# Side-chain replacements in a minibinder against a YtzH-like protein

This site on the YtzH-like protein of Bacillus taeanensis posed a problem of mixed chemistry. Its helices displayed aspartates and glutamates beside leucines and basic side chains, with a hydrophobic loop nearby. A binder covering such a surface has to shield the nonpolar groups from water without leaving the neighbouring charges buried and unpaired.

Target sequence: MNKYNLKKGVHFMPINNQDKIKLLHDLLEDHQLDCCGTASECEQIARLALSLIENGQLNYETNEILSQIKEYSISGSSHAELDTHIKNNQQYLTGWVSSLDQLT

Starting minibinder, 92 residues: MEEAEEELREFAKEFAELLAYISKIAKGDGDEELIREALRAARRVALIAIDQFGNSPPSSTYVQIFSTMIRTINGDDFDALIEVSKELEDAL

A model of the two together, with the target as the first chain:
Amino acid sequence: MNKYNLKKGVHFMPINNQDKIKLLHDLLEDHQLDCCGTASECEQIARLALSLIENGQLNYETNEILSQIKEYSISGSSHAELDTHIKNNQQYLTGWVSSLDQLT
Amino acid sequence: MEEAEEELREFAKEFAELLAYISKIAKGDGDEELIREALRAARRVALIAIDQFGNSPPSSTYVQIFSTMIRTINGDDFDALIEVSKELEDAL
Repeated sequence: MNKYNLKKGVHFMPINNQDKIKLLHDLLEDHQLDCCGTASECEQIARLALSLIENGQLNYETNEILSQIKEYSISGSSHAELDTHIKNNQQYLTGWVSSLDQLT
Repeated sequence: MEEAEEELREFAKEFAELLAYISKIAKGDGDEELIREALRAARRVALIAIDQFGNSPPSSTYVQIFSTMIRTINGDDFDALIEVSKELEDAL
């Protein structure tokens, strides 16, 4: 088995956008269903959403949803009352989870 | 260099939490709520792995283990998650 990858500059099997979107969906669903979270989760969700936007392979409508998720998560990561932030955003979380579910 | 060590320590902390859930479930304490909490803990581990190692993996072996773990978590396959978590624990 040839250890060297002959594909155009790919040395590892990367985690694809579908994997990232499914994980993002499930993390937001955790917030939606449990109405609680951590600042660390919010920081990580924001970075994951930004990573998907910066990848540049997704359509405009999807990137708008990801941008909203990113802003929600940035606000949550510094929020004094994170559980209140999550509860106040329940209608948005429901819509984001639904939208991401259609992509997976 | 110091940031890489701190990031690995953060990953190890979250991974230890996942292993603790797996241990409780293996002892026969596993109910649906505990399994759900374990899967949520696993999702945090997957997030950190993507963030810290997605573009700079420690080795090709870790890329394969992390990729398997992420897809296992995304599939909600708890039995497979236990297996891949043991593989990761052994590799660390």

The binder met the target mainly through its second and third helices. A script chose the replacements, and each mutant was made from the running best and compared with it, beginning with the starting design. All structures and outcomes were computed predictions, not laboratory measurements.

## Mutant 1: L47P

Proline replaced binder L47, a helix 2 residue nestled against target L27, Q44 and L48. The replacement was predicted to diminish binding greatly, and the complex could not be modelled reliably. Proline lacks the backbone NH needed for helical hydrogen bonding, so it probably distorted the helix as well as removing leucine's nonpolar contacts.

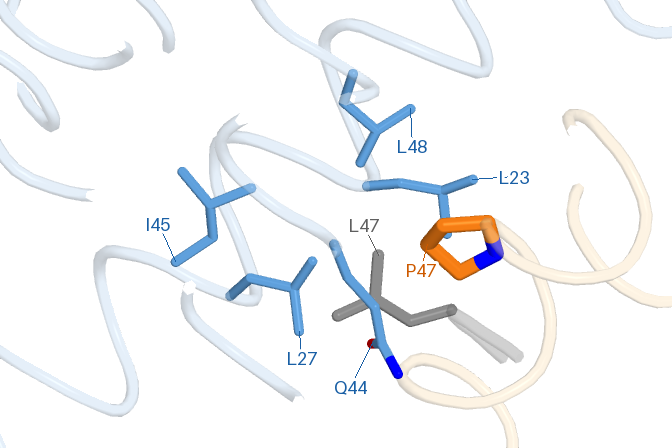
Binder L47P near target L27, Q44 and L48, with the old side chain in gray, the new one in orange and target residues in blue. Each close-up shows one of several predicted models, with close polar atoms joined by dashes; only those that persist from model to model count as bonds in the text.

## Mutant 2: D51H

Binder D51, on helix 2, lay against target R47 and formed a salt bridge with it. With histidine there, predicted binding was essentially unchanged, and the starting design remained the running best. H51 stayed against R47 and hydrogen-bonded to it, while binder Q64 gained contact with target F12 and binder S67 bonded to the backbone of target M13. These gains may have offset the lost charge pair.

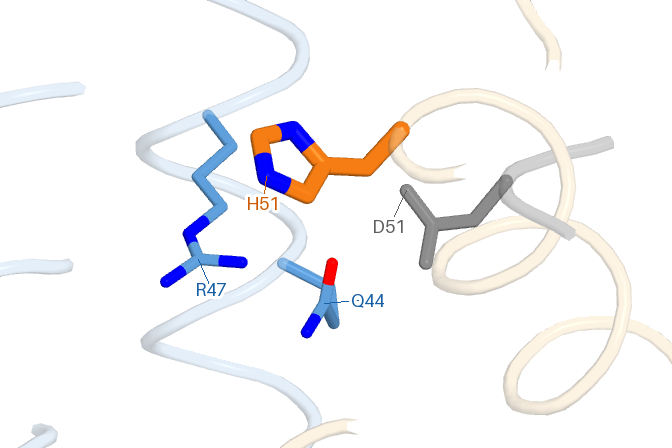
Binder D51H beside target Q44 and R47.

## Mutant 3: N74G

On helix 3, binder N74 hydrogen-bonded to the backbone of target D19 and rested against target K22. Reducing it to glycine was predicted to diminish binding. G74 only grazed K22 and the binder moved: its E10 gained a hydrogen bond to target Q44, but its R40 and R43 lost their hold on target E41 and L27, respectively. The asparagine probably helped keep the binder in register.

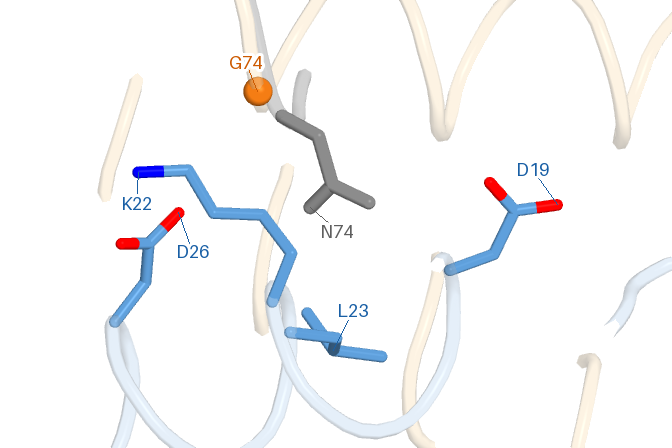
Binder N74G with target D19, K22, L23 and D26.

## Mutant 4: N74D

Aspartate kept the shape of binder N74 while placing a negative charge by target K22 and the D19 backbone. The prediction was for sharply diminished binding, with no dependable placement of the binder. Unlike asparagine, aspartate has no side-chain donor for a backbone carbonyl, and the acidic target residues D19 and D26 may also have repelled it.

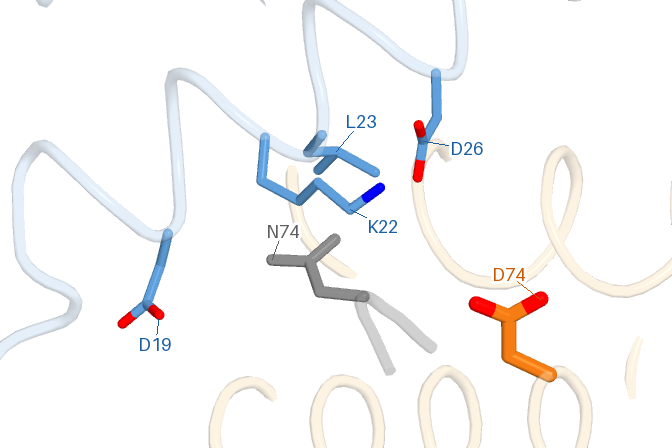
Binder N74D overlaid on the earlier design's pose, near target D19, K22 and D26.

## Mutant 5: R44H

Binder R44 reached from helix 2 to lie along target E41 in a salt bridge. Histidine in its place was predicted to diminish binding severely. No trustworthy arrangement of the chains emerged. Being shorter and mostly uncharged at neutral pH, histidine was probably a poor partner for the glutamate.

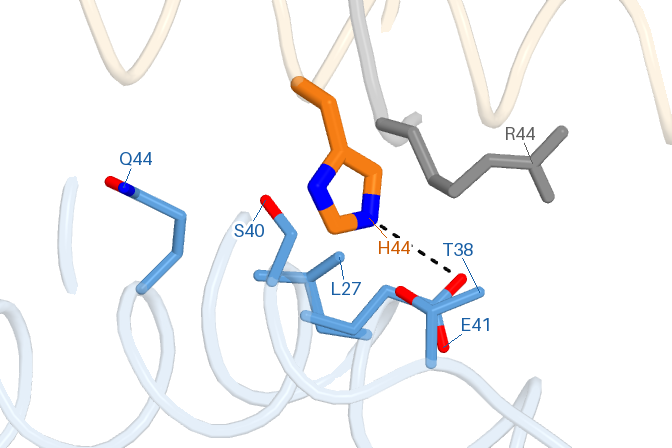
Binder R44H with target S40, E41 and Q44.

## Mutant 6: L47F

Phenylalanine took the place of binder L47 among target L27, Q44 and L48. This diminished predicted binding. The ring touched target Q44, R47 and L48 but not L27, and the binder shifted, loosening the fit of its R44 against target E41. Hydrophobicity alone seemed insufficient, since a broad, flat ring apparently could not sit where the branched leucine had.

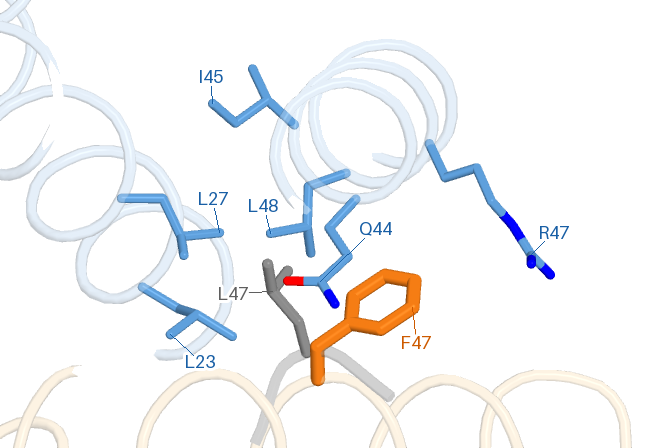
Binder L47F among target L27, Q44, R47 and L48.

## Mutant 7: A46P

The methyl group of binder A46, on helix 2, sat against target L23. Proline here was predicted to diminish binding by a wide margin, and the binder's position became uncertain. The likeliest cause was a disturbed backbone in the helix that also presented binder R43, R44 and L47.

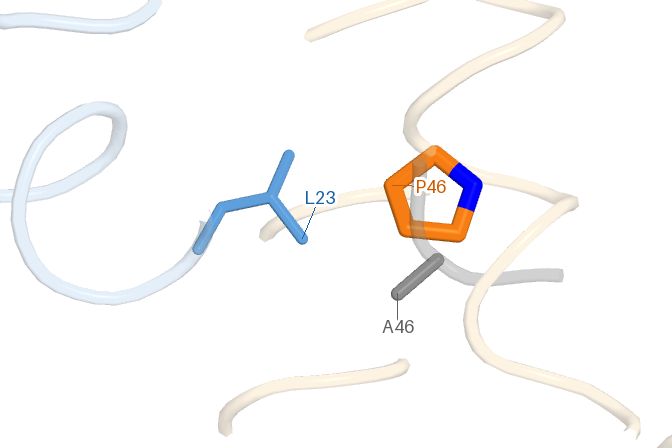
Binder A46P facing target L23.

## Mutant 8: N74K

Lysine replaced binder N74, the amide next to target K22 and bonded to the backbone of target D19. Predicted binding was greatly diminished, and no credible complex resulted. Lysine can donate hydrogen bonds, but it was probably too long for this one and brought a positive charge close to that of K22.

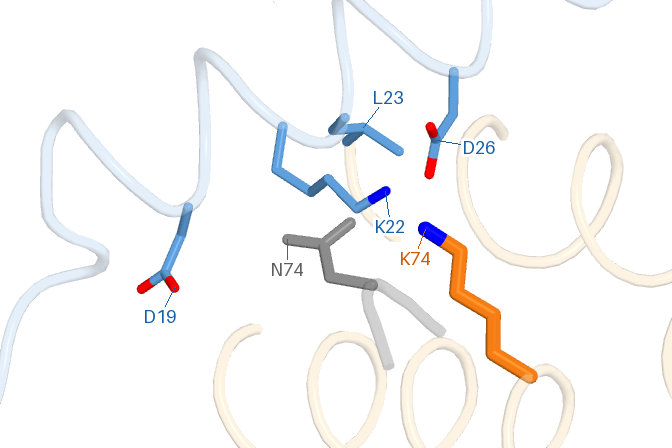
Binder N74K superimposed on the earlier design's pose, near target D19, K22 and D26.

## Mutant 9: R40E

Binder R40, on helix 2, formed salt bridges with target D30, D34 and E41 and a hydrogen bond to the backbone of target C36. Reversing its charge with glutamate was predicted to diminish binding drastically. The mutant had no well-defined place on the target, presumably because a carboxylate now faced a cluster of other carboxylates.

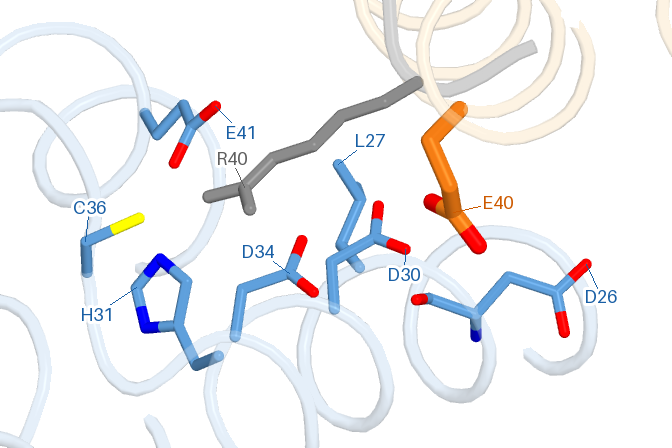
Binder R40E laid onto the earlier design's pose, with target D30, D34, C36 and E41.

## Mutant 10: R44S

Serine replaced binder R44, the salt-bridge partner of target E41. Binding was predicted to diminish steeply, and the modelled complex was too uncertain to interpret. Taken with the histidine result, this suggested that polarity was not enough and that the position depended on arginine's reach, its charge or both.

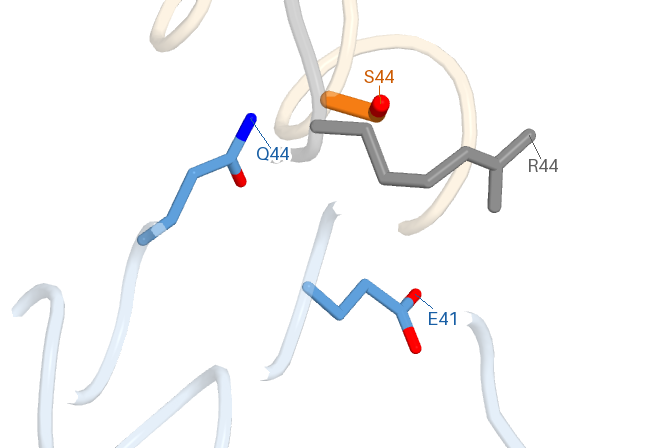
Binder R44S beside target E41 and Q44.

## Mutant 11: R71Y+N74W

Aromatic side chains replaced two helix 3 residues: binder R71, which paired with the charge of target D19, and binder N74, which met the D19 backbone and target K22. Together they were predicted to diminish binding strongly. Neither ring kept a consistent contact with the target. The binder moved, separating its I70 from target I15 and breaking its R40 salt bridge to target E41. Losing the polar grip on D19 was a plausible cause, though the share of each replacement was unknown.

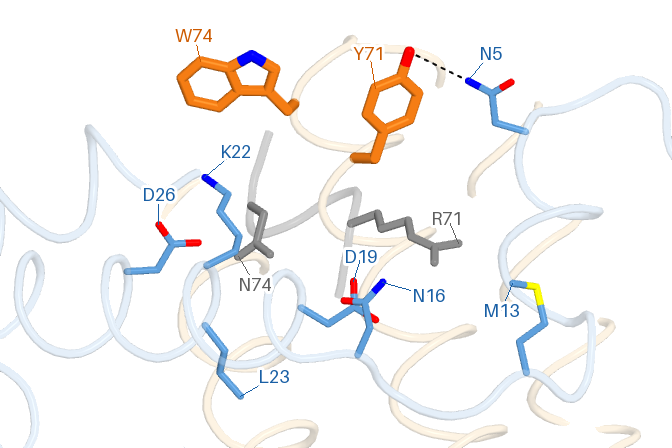
Binder R71Y+N74W with target M13, N16, D19 and K22.

## Mutant 12: R40N

Asparagine replaced binder R40 amid target D30, D34, E41 and the C36 backbone. The mutant was predicted to diminish binding, though less than R40E. N40 retained only a hydrogen bond to target D30, and binder R43 lost its salt bridge to that residue. A neutral amide probably avoided repulsion but could neither span the acidic cluster nor balance its charge.

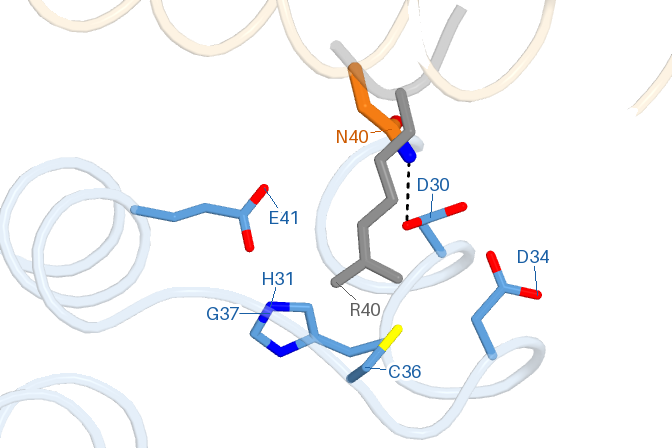
Binder R40N near target D30, D34, C36 and E41.

## Mutant 13: R40L+D51S

On helix 2, leucine replaced binder R40 opposite target D30, D34 and E41, and serine replaced binder D51 opposite target R47. Heavily diminished binding was predicted, with no reliable docking geometry. The pair removed charged partners at separate points along the helix and may have left a greasy side chain among acids. Neither replacement was tested alone.

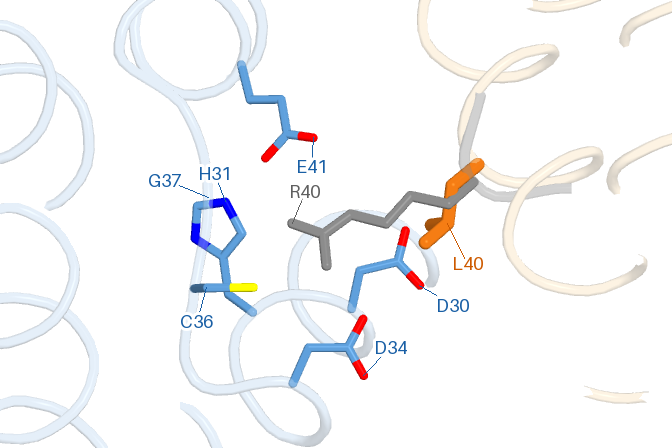
Binder R40L overlaid on the earlier design's pose, with target D30, D34 and E41.

## Mutant 14: L47Y

Binder L47, in contact with target L27, Q44 and L48, became tyrosine. This was predicted to diminish binding greatly. Y47 lay against target Q44, R47 and L48 and hydrogen-bonded to R47, but the binder shifted. Its residues 43 and 47 both lost target L27, and its R44 no longer fitted snugly against target E41. As with phenylalanine, the ring probably displaced helix 2, at a cost the new hydrogen bond did not repay.

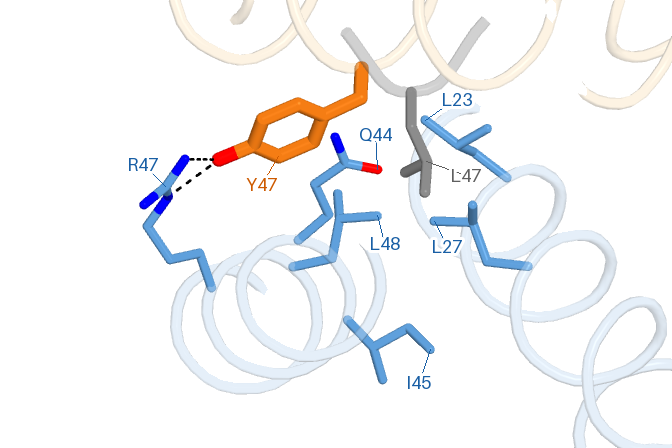
Binder L47Y among target L27, Q44, R47 and L48.

## Mutant 15: E10Q

Binder E10, on helix 1, only brushed target S40 and Q44. Glutamine there was predicted to boost binding, and this mutant became the running best. Q10 hydrogen-bonded to both residues. The amide kept glutamate's length while adding a donor, and shedding a negative charge near target E41 may also have helped.

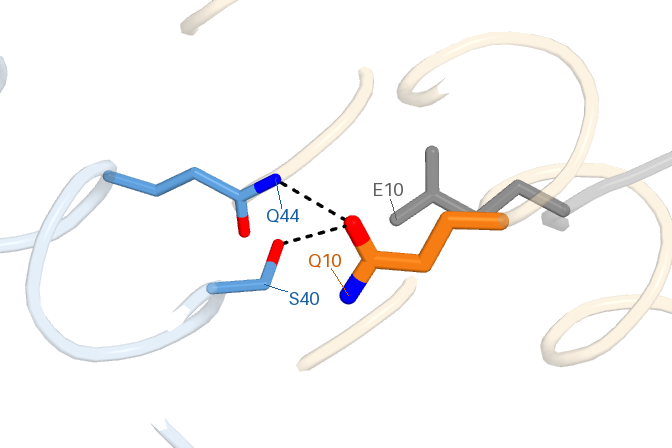
Binder E10Q beside target S40 and Q44.

## Mutant 16: D51H

In the running best, now carrying Q10, binder D51 touched target Q44 and formed a salt bridge with target R47. Histidine was predicted to diminish binding sharply this time. H51 still touched R47, but with neither a salt bridge nor a hydrogen bond, and the binder moved. The compensating contacts of mutant 2 were not gained here, which may explain why the same replacement fared so differently in two nearly identical designs.

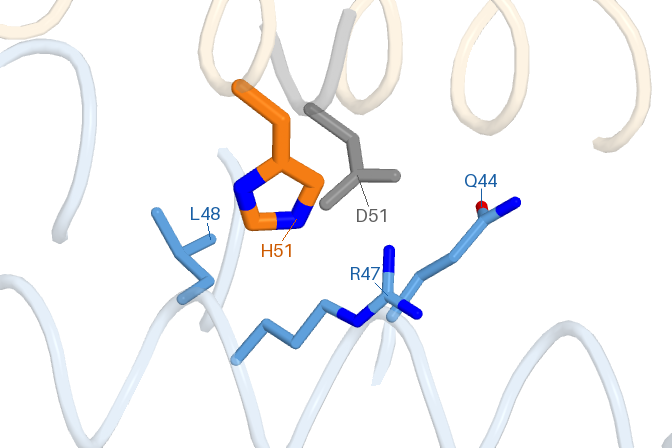
Binder D51H with target Q44, R47 and L48.

## Mutant 17: A26K+I70V

Lysine replaced binder A26, a helix 1 residue with no regular target partner, and valine replaced binder I70, which leaned on target I15 from helix 3. The combination diminished predicted binding. K26 stayed out of contact, V70 still met I15, and binder R40 and R43 gained salt bridges to target D30 and D26, respectively, relative to the running best. The contacts did not explain the result, and either replacement could have been responsible.

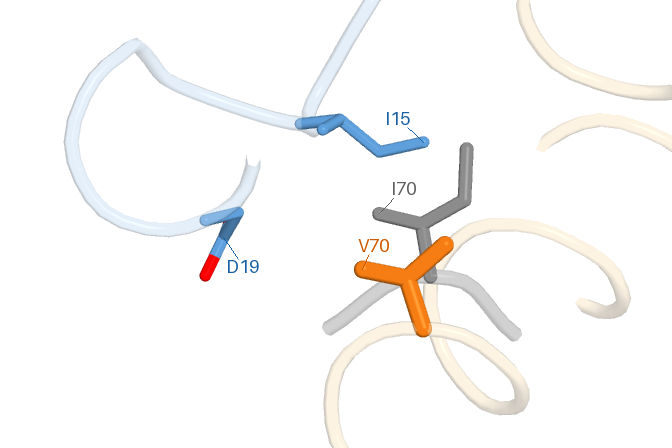
Binder I70V near target I15 and D19.

## Mutant 18: I50V

From helix 2, binder I50 made only glancing contact with target I15, L23 and L48. Shortening it to valine was predicted to diminish binding. V50 skimmed the same residues and target K20, while the binder shifted, bringing its L47 against target E41 and breaking the salt bridge between its E7 and target R47. Isoleucine's extra carbon may have filled space that steadied the interface.

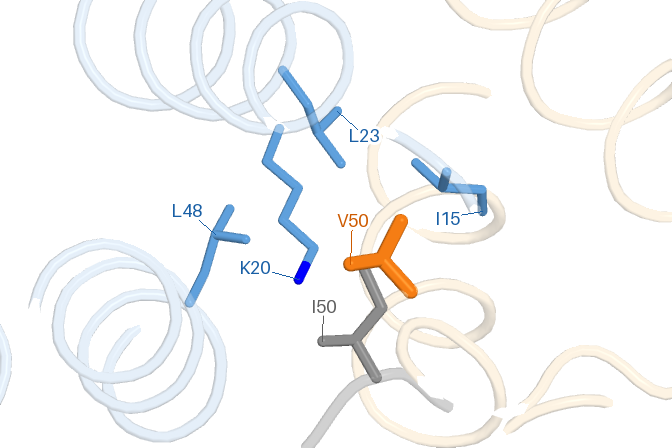
Binder I50V with target I15, K20, L23 and L48.

## Mutant 19: Q64R+I65L

On helix 3, arginine replaced binder Q64, which rested on target F12, and leucine replaced binder I65, which had no lasting contact with the target. The pair was predicted to boost binding and joined E10Q in the running best. Neither new side chain engaged the target consistently, and the salt bridge from binder E7 to target R47 was lost, so the contacts left the gain unexplained. Longer-range attraction to the acidic target or a steadier helix 3 was possible, but neither replacement could be credited alone.

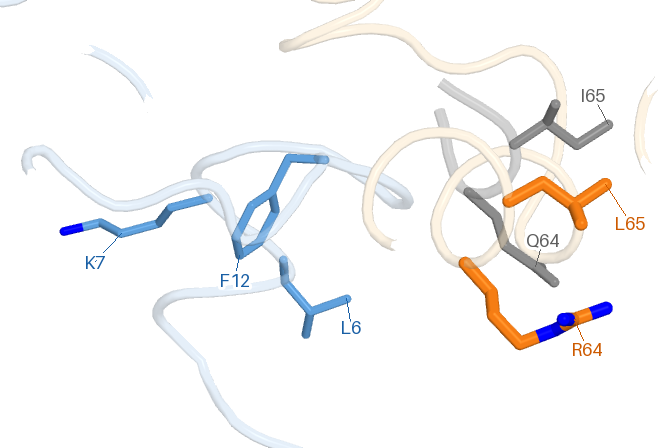
Binder Q64R+I65L with target L6, K7 and F12.

## The resulting design

The overall best was E10Q+Q64R+I65L. Together these replacements were predicted to boost binding greatly over the starting design, and the interface was modelled with confidence.

Final sequence: MEEAEEELRQFAKEFAELLAYISKIAKGDGDEELIREALRAARRVALIAIDQFGNSPPSSTYVRLFSTMIRTINGDDFDALIEVSKELEDAL

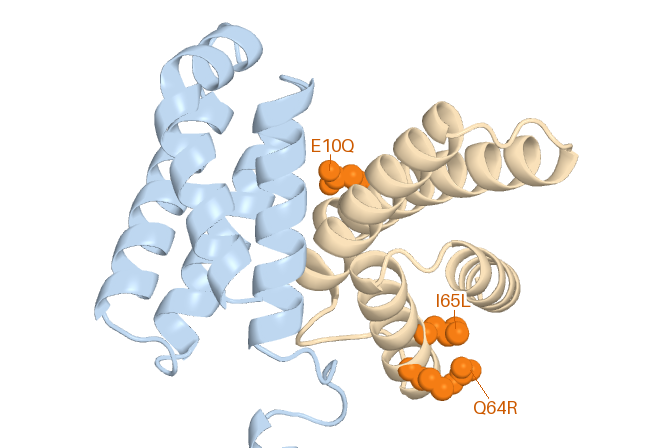
The whole final complex, with the target in pale blue, the binder in pale orange and the side chains of E10Q+Q64R+I65L as orange spheres.

## What the target wanted from a binder

The predictions favoured an unbroken helix 2 whose charges complemented the target's. Binder R40 and R43 faced target D30 and D34, while binder D51 paired with target R47. Arginine was also preferred at binder position 44, although its initial salt bridge to target E41 was not among the final contacts. The nonpolar centre comprised binder A46 on target L23 and binder L47 against target L27, Q44 and L48, with isoleucine preferred to valine at binder position 50.

On helix 3, hydrophobic binder residues V63 and I70 covered target F12 and I15, while binder R71 and N74 held target D19 by its side chain and backbone. Asparagine at position 74 outperformed every alternative tried. Toward the edges of the binder, the predictions favoured a neutral amide at position 10, bonded to target S40 in the final design, and R64 together with L65.

The predictions argued against proline in the contact region of helix 2, aromatic rings at binder position 47, and neutral or acidic substitutes for binder R40. They also disfavoured shorter, uncharged side chains at binder position 44 and, once Q10 was present, histidine at position 51.